Engineer: The site on the toxin CcdB is largely hydrophobic, with polar side chains and backbone groups mixed in. How does a small binder cover the greasy surface without stranding those polar groups?

Target: MGQFGIYQNKNALTKKAYPYLIDVQSSLLESLGTRLVVPMTEKAHFSDKIIKELNPTITIGGTEYIALVQQMAAIKKENMGKAIGECMNERQALLSAVDFLITGF

Starting minibinder: NNIILSKAEYRRLLHEMIKRYYKEYFEKGGDPKKILEELLEFFRKTRREILLDMYKSMKENGYSDEEILKFFINLFESLNQ

Here is the predicted structure of the unmutated complex.
């Protein structure tokens, strides 16, 4: 599973707040040994202001999550958790959010 | 000294810069600190505050300049797919 795969967060310090990670890394960069990941938090638990352009909603198992594109990080491939699915319907919103992060448009 | 660019101008300049930085770092062994400093100045001049905040956060968490440069190159190349 590659770009736009959804993974469980293995990090004991952060997984309660951010249970899932979305892999947003391009397939051309597969050899880097790291993955660019965007954390997700439950929409009902998010107390900060949603930044519409950066925080698309992702539904997992009937629960709405917010992708926090501004909190993107690089993690080692061996620290990726269990793959649980893909963001098939949300790809365009995620690409637009990454584009907005980079360009500010 | 802020620079105001259209979206198309910004994307074109960024694309050209990232191609040059990739070559300088991965092919020619260029100094990642110097390359990163050029990128950060571009973020400042174009008022990309979120990207500057990401840099600051990574430095506070102990990331090297090399790791931060690789992060930004990877991020920008991911848009080209």
């Amino acid at each position: 599973m590659g770009q736009f795969g959804i993974y469980q967060n293995k990090n004991a310090l952060t997984k309660k707040a951010y249970p899932y990670l979305i892999d947003v890394q391009s397939s051309l960069l597969e050899s880097l040994g790291t993955r660019l990941v965007v954390p997700m938090t439950e929409k009902a638990h998010f107390s900060d202001k949603i930044i519409k352009e950066l925080n698309p909603t992702i539904t997992i198992g009937g629960t709405e999550y917010i992708a926090l594109v501004q909190q993107m990080a690089a993690i080692k491939k061996e620290n990726m958790g269990k793959a649980i699915g893909e963001c098939m319907n949300e790809r365009q919103a995620l690409l637009s959010a990454v584009d907005f992060l980079i360009t500010g448009f | 000294n802020n620079i105001i660019l259209s979206k198309a101008e910004y994307r074109r300049l960024l694309h050209e810069m990232i191609k040059r930085y990739y070559k300088e770092y991965f092919e020619k062994g260029g100094d990642p600190k110097k390359i990163l400093e050029e990128l950060l100045e571009f973020f400042r001049k174009t008022r990309r505050e979120i990207l500057l905040d990401m840099y600051k956060s990574m430095k506070e968490n102990g990331y090297s300049d090399e790791e931060i440069l690789k992060f930004f190159i990877n991020l920008f190349e991911s848009l080209n797919q």

Analyst: We can compare mutants with the reference, the best design so far. All structures and effects here are computed, not measured, and come from comparing predicted interfaces.

Engineer: What about binder Arg48 to Thr with Glu77 to Leu? Arg48 lies against target Thr103 and hydrogen-bonds to its backbone, while Glu77 touches target Leu29.

Analyst: The pair is predicted to diminish binding sharply. No reliable pose emerges. Threonine may be too short to keep the hydrogen bond, but either edit could be responsible.

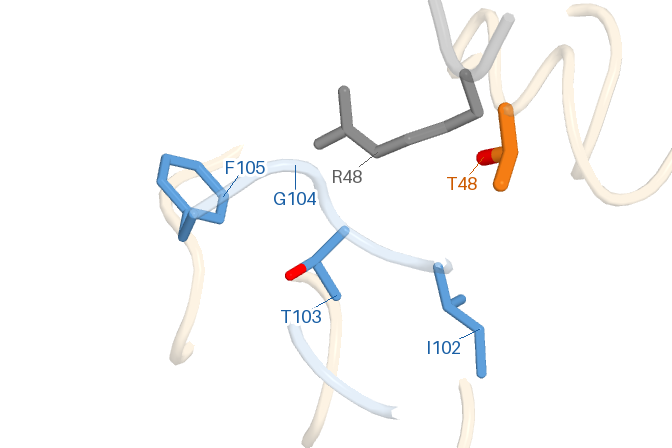
Arg48 to Thr near target Ile102, Thr103 and Phe105, with the old side chain gray, the new one orange and the target blue. The close-ups each come from a single predicted structure, whose polar contacts are dashed; the text follows the consensus of the predictions, so the two can differ.

Engineer: Take Tyr10 to Met with Leu79 to Asn. Tyr10, in helix 1, contacts target Ile102 and Thr103 and hydrogen-bonds to the Ile102 backbone. Leu79, in helix 4, meets target Val98, Asp99 and Ile102.

Analyst: This mutant ranks far lower, and its placement is uncertain. A polar amide may suit that mostly greasy patch poorly, though the edits aren't separated here.

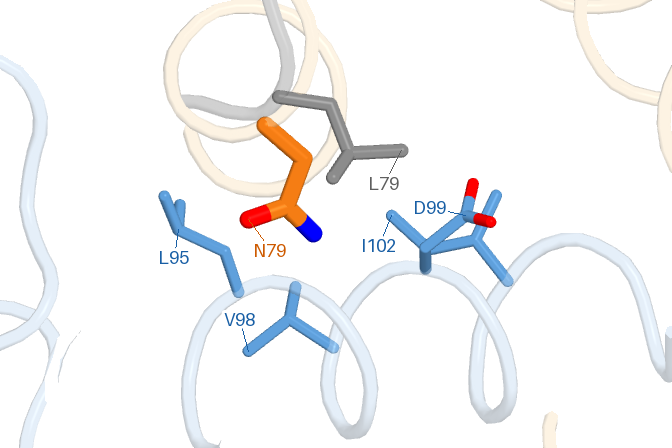
Leu79 to Asn, overlaid on the earlier pose, near target Val98, Asp99 and Ile102.

Engineer: And Asn74 to Ala with Ser78 to Val, both in helix 4? Asn74 hydrogen-bonds to target Gln25 and touches Leu29, Leu32 and Leu36. Ser78 hydrogen-bonds to the target's Ser26 backbone.

Analyst: Together they are predicted to boost binding, and become the reference. Ala74 only grazes its neighbours, while Val78 settles against target Val24 and Val98. Hydrophobic packing plausibly outweighs the lost hydrogen bonds.

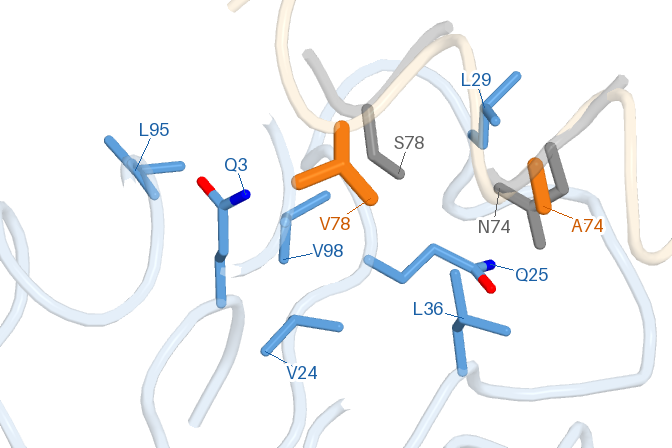
Asn74 to Ala and Ser78 to Val among target Val24, Gln25, Leu36 and Val98.

Engineer: In helix 1, Lys7 and Arg11 form salt bridges with target Asp99, and Lys7 also touches Thr103 and Phe105. What of Lys7 to Trp with Arg11 to Val?

Analyst: Predicted binding drops steeply. Trp7 still meets target Phe105 and Val11 brushes Thr103, but the salt bridges are gone, probably leaving the carboxylate without a partner.

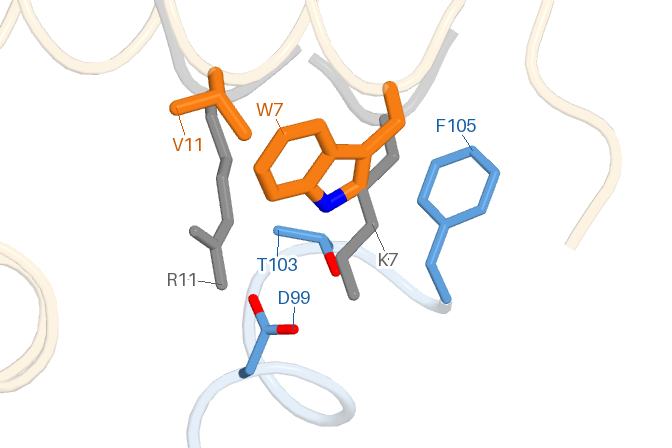
Lys7 to Trp and Arg11 to Val beside target Asp99, Thr103 and Phe105.

Engineer: Consider Leu75 to Tyr with Gln81 to Ser. Leu75, in helix 4, rests on target Met72, Leu101 and Ile102. The terminal Gln81 hardly reaches target Leu28 and Arg91.

Analyst: It ranks far below the reference, with no dependable pose. I suspect tyrosine is too bulky and polar for that hydrophobic spot, although the serine isn't ruled out.

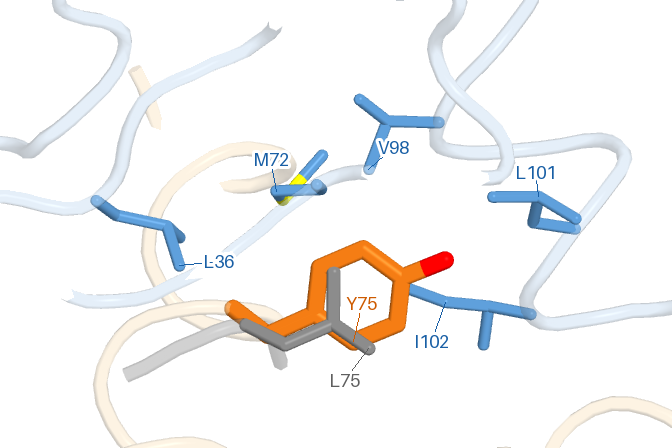
Leu75 to Tyr near target Met72, Leu101 and Ile102.

Engineer: How about Leu5 to Arg with Val78 to Ala? Leu5, in a loop, skims target Phe105, and Val78 sits on target Val24 and Val98.

Analyst: They are predicted to diminish binding. Arg5 finds no lasting contact. Ala78 makes a backbone hydrogen bond to target Gln3 but loses the valine's packing, which likely matters more.

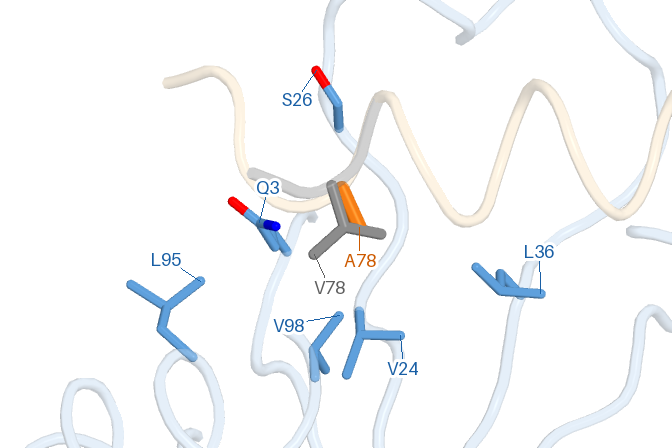
Val78 to Ala near target Gln3, Val24 and Val98.

Engineer: Leu51, in helix 3, contacts target Leu101 and Ile102, whereas Gln81 is only loosely engaged. What happens with Leu51 to Phe and Gln81 to Tyr?

Analyst: The mutant ranks lower. Phe51 keeps the same partners and Tyr81 holds none steadily. Binder Arg48 loses its packing against target Thr103, as does binder Leu75 against Leu101, so the ring at 51 may displace its neighbours.

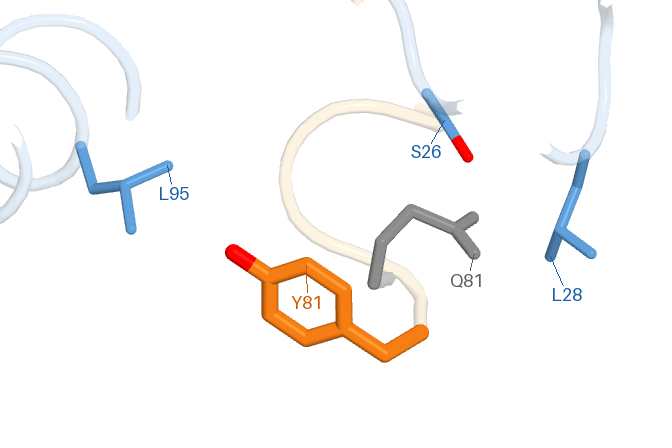
Gln81 to Tyr near target Ser26, Leu28 and Leu95.

Engineer: Suppose Tyr10 to Met comes with Phe76 to Met. Tyr10 has its hydrogen bond and packing at target Ile102 and Thr103, and Phe76, in helix 4, also touches Ile102.

Analyst: This one ranks higher, and both edits carry forward. Met10 contacts target Thr103 and Met76 keeps Ile102. Flexible side chains may fit more easily, though the contacts don't explain the gain. The tyrosine's hydrogen bond appears dispensable.

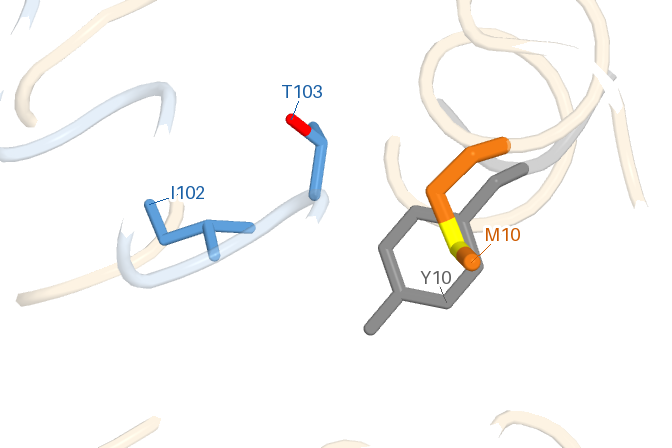
Tyr10 to Met beside target Ile102 and Thr103.

Engineer: What about Arg48 to Pro with Ala74 to Met? Arg48 holds target Thr103 from a loop, and Ala74 now rests on target Leu36.

Analyst: They are predicted to diminish binding greatly. Met74 reaches target Leu29, Leu32 and Leu36, but Pro48 only grazes Ile102. Proline cannot donate a hydrogen bond, and the added packing seemingly doesn't compensate.

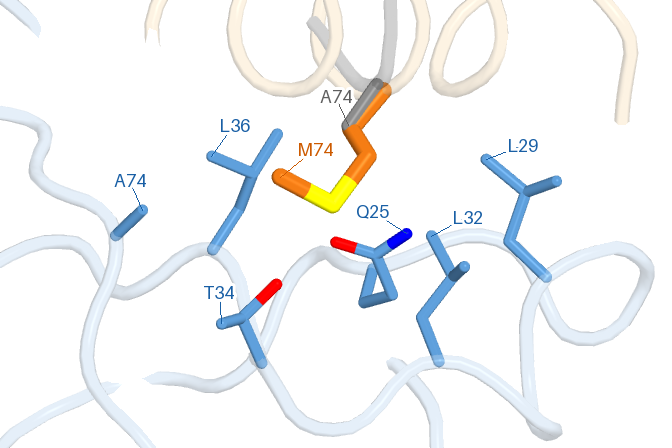
Ala74 to Met among target Leu29, Leu32 and Leu36.

Engineer: Next is Arg48 to Glu with Leu75 to Tyr, changing the partner of target Thr103 and the leucine against Met72, Leu101 and Ile102.

Analyst: The ranking falls a long way, and no trustworthy pose forms. Glutamate can't replace arginine as a donor, and tyrosine may crowd its site. Either could suffice.

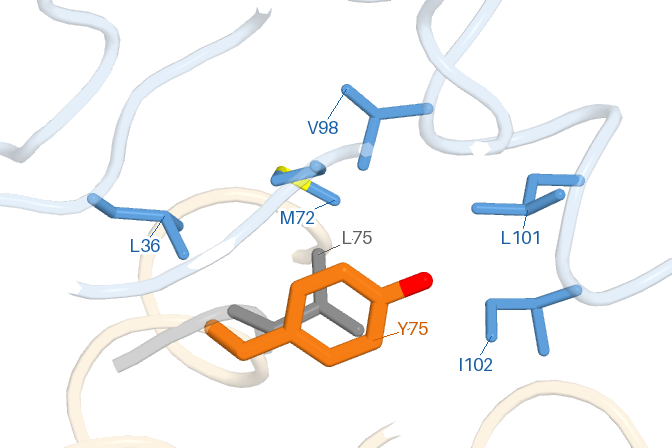
Leu75 to Tyr amid target Leu36, Met72, Val98, Leu101 and Ile102.

Engineer: And Arg11 to Lys with Leu75 to Trp? Arg11 pairs with target Asp99, and Leu75 has those same hydrophobic neighbours.

Analyst: That ranks much lower too, without a settled pose. Since lysine keeps the charge, the large indole is my likelier suspect, though arginine's shape could matter.

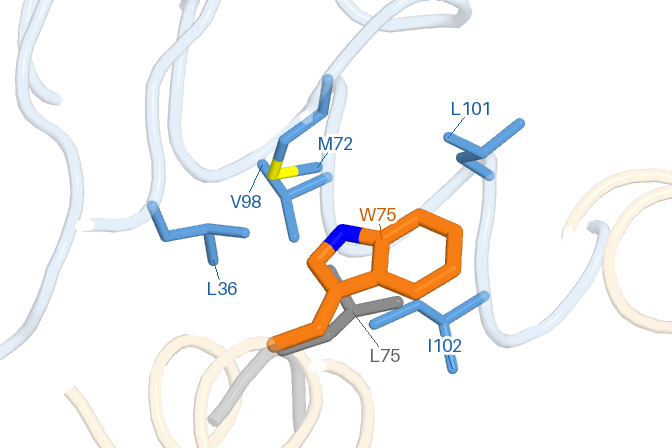
Leu75 to Trp near target Met72, Leu101 and Ile102.

Engineer: Take Leu75 to Lys with Leu79 to Ile. Leu75 faces target Met72, Leu101 and Ile102, and Leu79 covers target Leu95, Val98, Asp99 and Ile102.

Analyst: A large loss of binding is predicted, and the binder can't be placed with confidence. Burying a charge among hydrophobic residues is probably costly, which leaves the isoleucine's effect unknown.

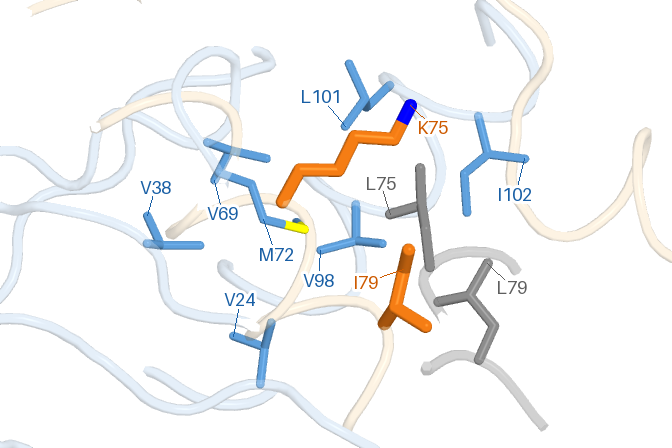
Leu75 to Lys and Leu79 to Ile, overlaid on the earlier pose, near target Met72, Val98, Leu101 and Ile102.

Engineer: Phe26, in helix 1, touches target Leu32, and Arg48 bonds to the target's Thr103 backbone. How do Phe26 to Thr and Arg48 to Val fare?

Analyst: They rank lower. Thr26 meets target Ser31, and Val48 scarcely reaches Ile102. Binder Tyr22 gains packing with target Leu29 and hydrogen bonds to the Leu28 and Ser31 backbones. Meanwhile binder Lys7, Met10 and Ile50 lose target Phe105, Thr103 and Leu101, respectively. The binder seems to shift away from the target's C-terminal end.

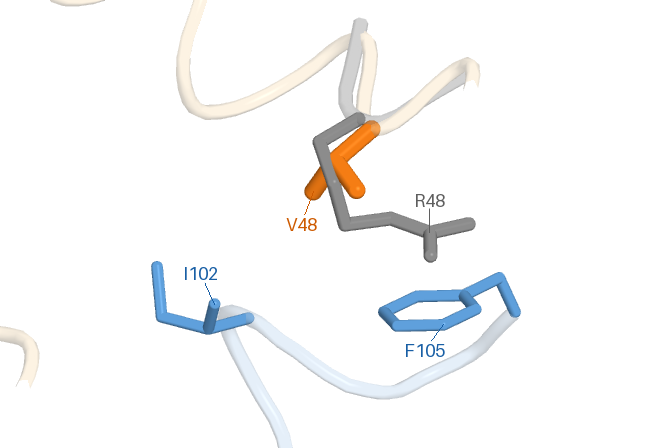
Arg48 to Val near target Ile102 and Phe105, with the old binder overlaid on the new pose.

Engineer: What of Arg11 to Glu with Leu75 to Phe? These change the salt bridge to target Asp99 and the contact with Met72, Leu101 and Ile102.

Analyst: The combination is predicted to diminish binding severely. Glu11 sits near target Asp99, where like charges should repel. Phe75 adds target Leu36 and Val98, but binder Leu51 and Met54 lose Leu101, perhaps pushed off by the ring.

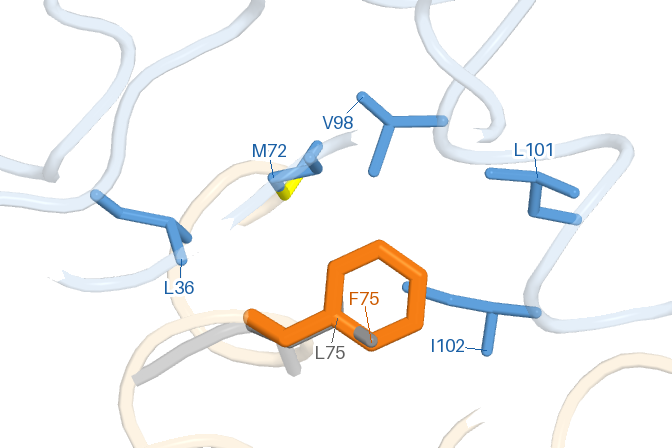
Leu75 to Phe among target Leu36, Met72, Val98, Leu101 and Ile102.

Engineer: Consider Phe26 to Met with Met76 to Arg. The old residues touch target Leu32 and Ile102, respectively.

Analyst: This mutant ranks far lower. Met26 retains target Leu32, while Arg76 nearly loses Ile102. A charge is plausibly unwelcome where phenylalanine and methionine both fit.

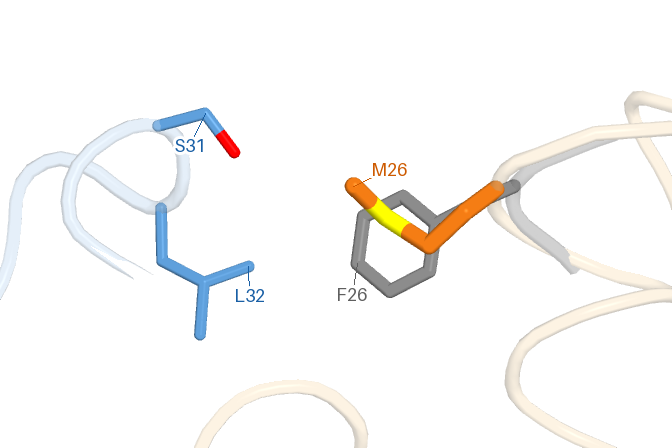
Phe26 to Met beside target Ser31 and Leu32.

Engineer: In helix 4, Phe71 spans target Leu36, Met72 and Ala73, and Glu77 touches target Leu29. What about Phe71 to Val with Glu77 to His?

Analyst: Predicted binding falls heavily. His77 keeps target Leu29, but Val71 meets only Ala74 of the target. Valine is probably too small to cover those strands, though losing the glutamate may contribute.

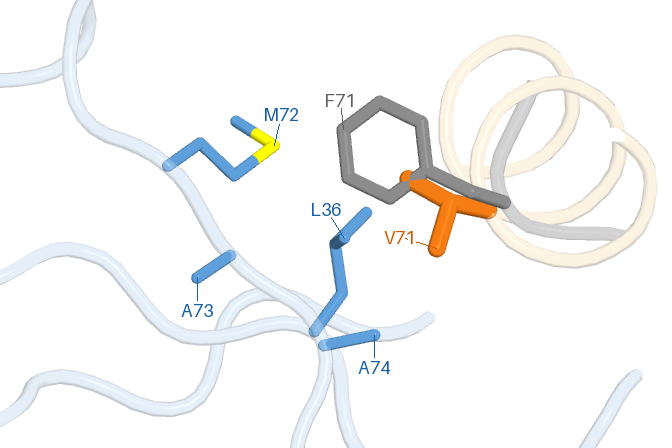
Phe71 to Val near target Leu36, Met72, Ala73 and Ala74.

Engineer: And Ser6 to Asn with Leu14 to Val? Ser6, in a loop, grazes target Phe105, and Leu14, in helix 1, grazes target Ile102.

Analyst: The pair is predicted to boost binding and becomes the reference. Asn6 stays marginal, while Val14 now packs against target Ile102. The smaller residue may let its helix sit closer, but neither edit appears alone.

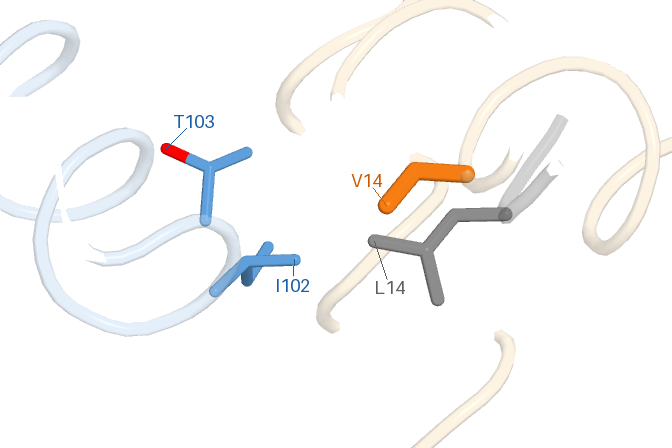
Leu14 to Val beside target Ile102 and Thr103.

Engineer: How about Tyr25 to Phe with Leu79 to Asn? Tyr25, in helix 1, has no stable target contact, and Leu79 touches target Val98, Asp99 and Ile102.

Analyst: It ranks below the reference. Phe25 remains off the interface, and Asn79 keeps target Asp99 and Ile102 but loses Val98. Reduced hydrophobic coverage is the likely cause.

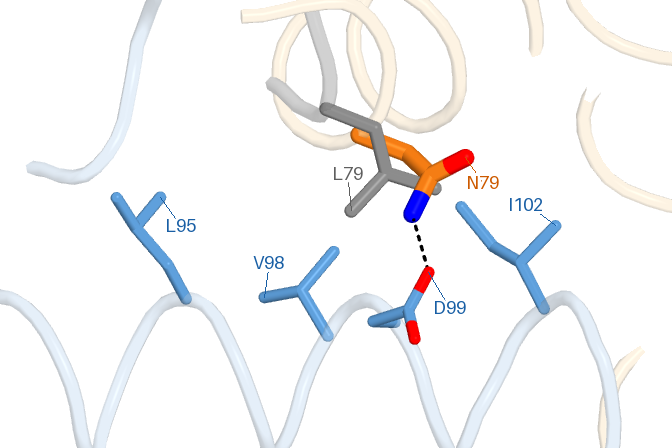
Leu79 to Asn near target Leu95, Val98, Asp99 and Ile102.

Engineer: And Lys23 to Arg with Leu79 to Asn? Lys23 is also a helix 1 residue without a steady partner, and Leu79 sits as before.

Analyst: These are predicted to diminish binding. Arg23 stays unengaged, and Asn79 retains only target Asp99. Every mutant carrying Asn79 ranks lower, which points to a preference for a hydrophobic residue there.

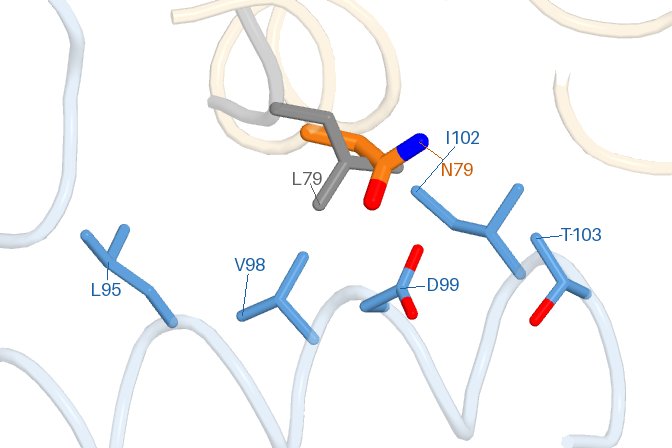
Leu79 to Asn beside target Val98, Asp99, Ile102 and Thr103.

Engineer: Which design comes out best overall?

Analyst: The one carrying Ser6 to Asn, Tyr10 to Met, Leu14 to Val, Asn74 to Ala, Phe76 to Met and Ser78 to Val. It ranks far higher than the start, with a confidently predicted interface.

Final minibinder: NNIILNKAEMRRLVHEMIKRYYKEYFEKGGDPKKILEELLEFFRKTRREILLDMYKSMKENGYSDEEILKFFIALMEVLNQ

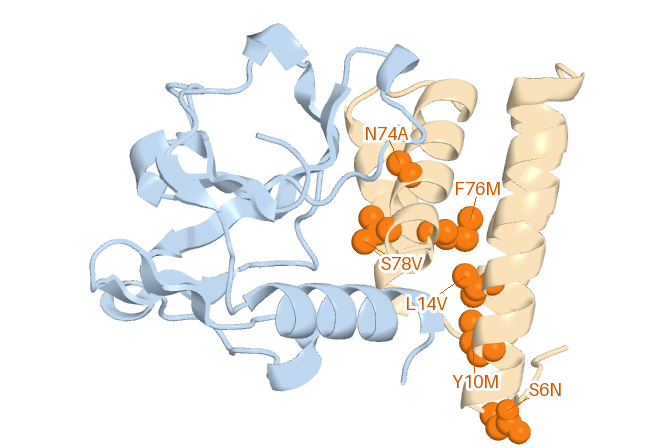
The final complex, with the target pale blue, the binder pale orange and the side chains that differ from the start as orange spheres.

Engineer: So what does this target want from a binder?

Analyst: The predictions favor closely fitted hydrophobic side chains. Binder helix 4 supplies Phe71 against target Leu36, Met72 and Ala73, Leu75 against Met72, Leu101 and Ile102, Val78 against Val24 and Val98, and Leu79 against Val98 and Ile102. Binder Ile50, Leu51 and Met54 cover target Leu101, while binder Met10 and Val14 meet Thr103 and Ile102.

They also favor keeping binder Arg11 paired with target Asp99, and binder Arg48 long enough and able to donate a hydrogen bond to the target's Thr103 backbone. They disfavor rings at binder positions 51 and 75, charge at 75 or 76, an acid at 11 or 48, a polar residue at 79, and shrinking 71 or 78. Because the edits come in pairs, each of these preferences is an inference.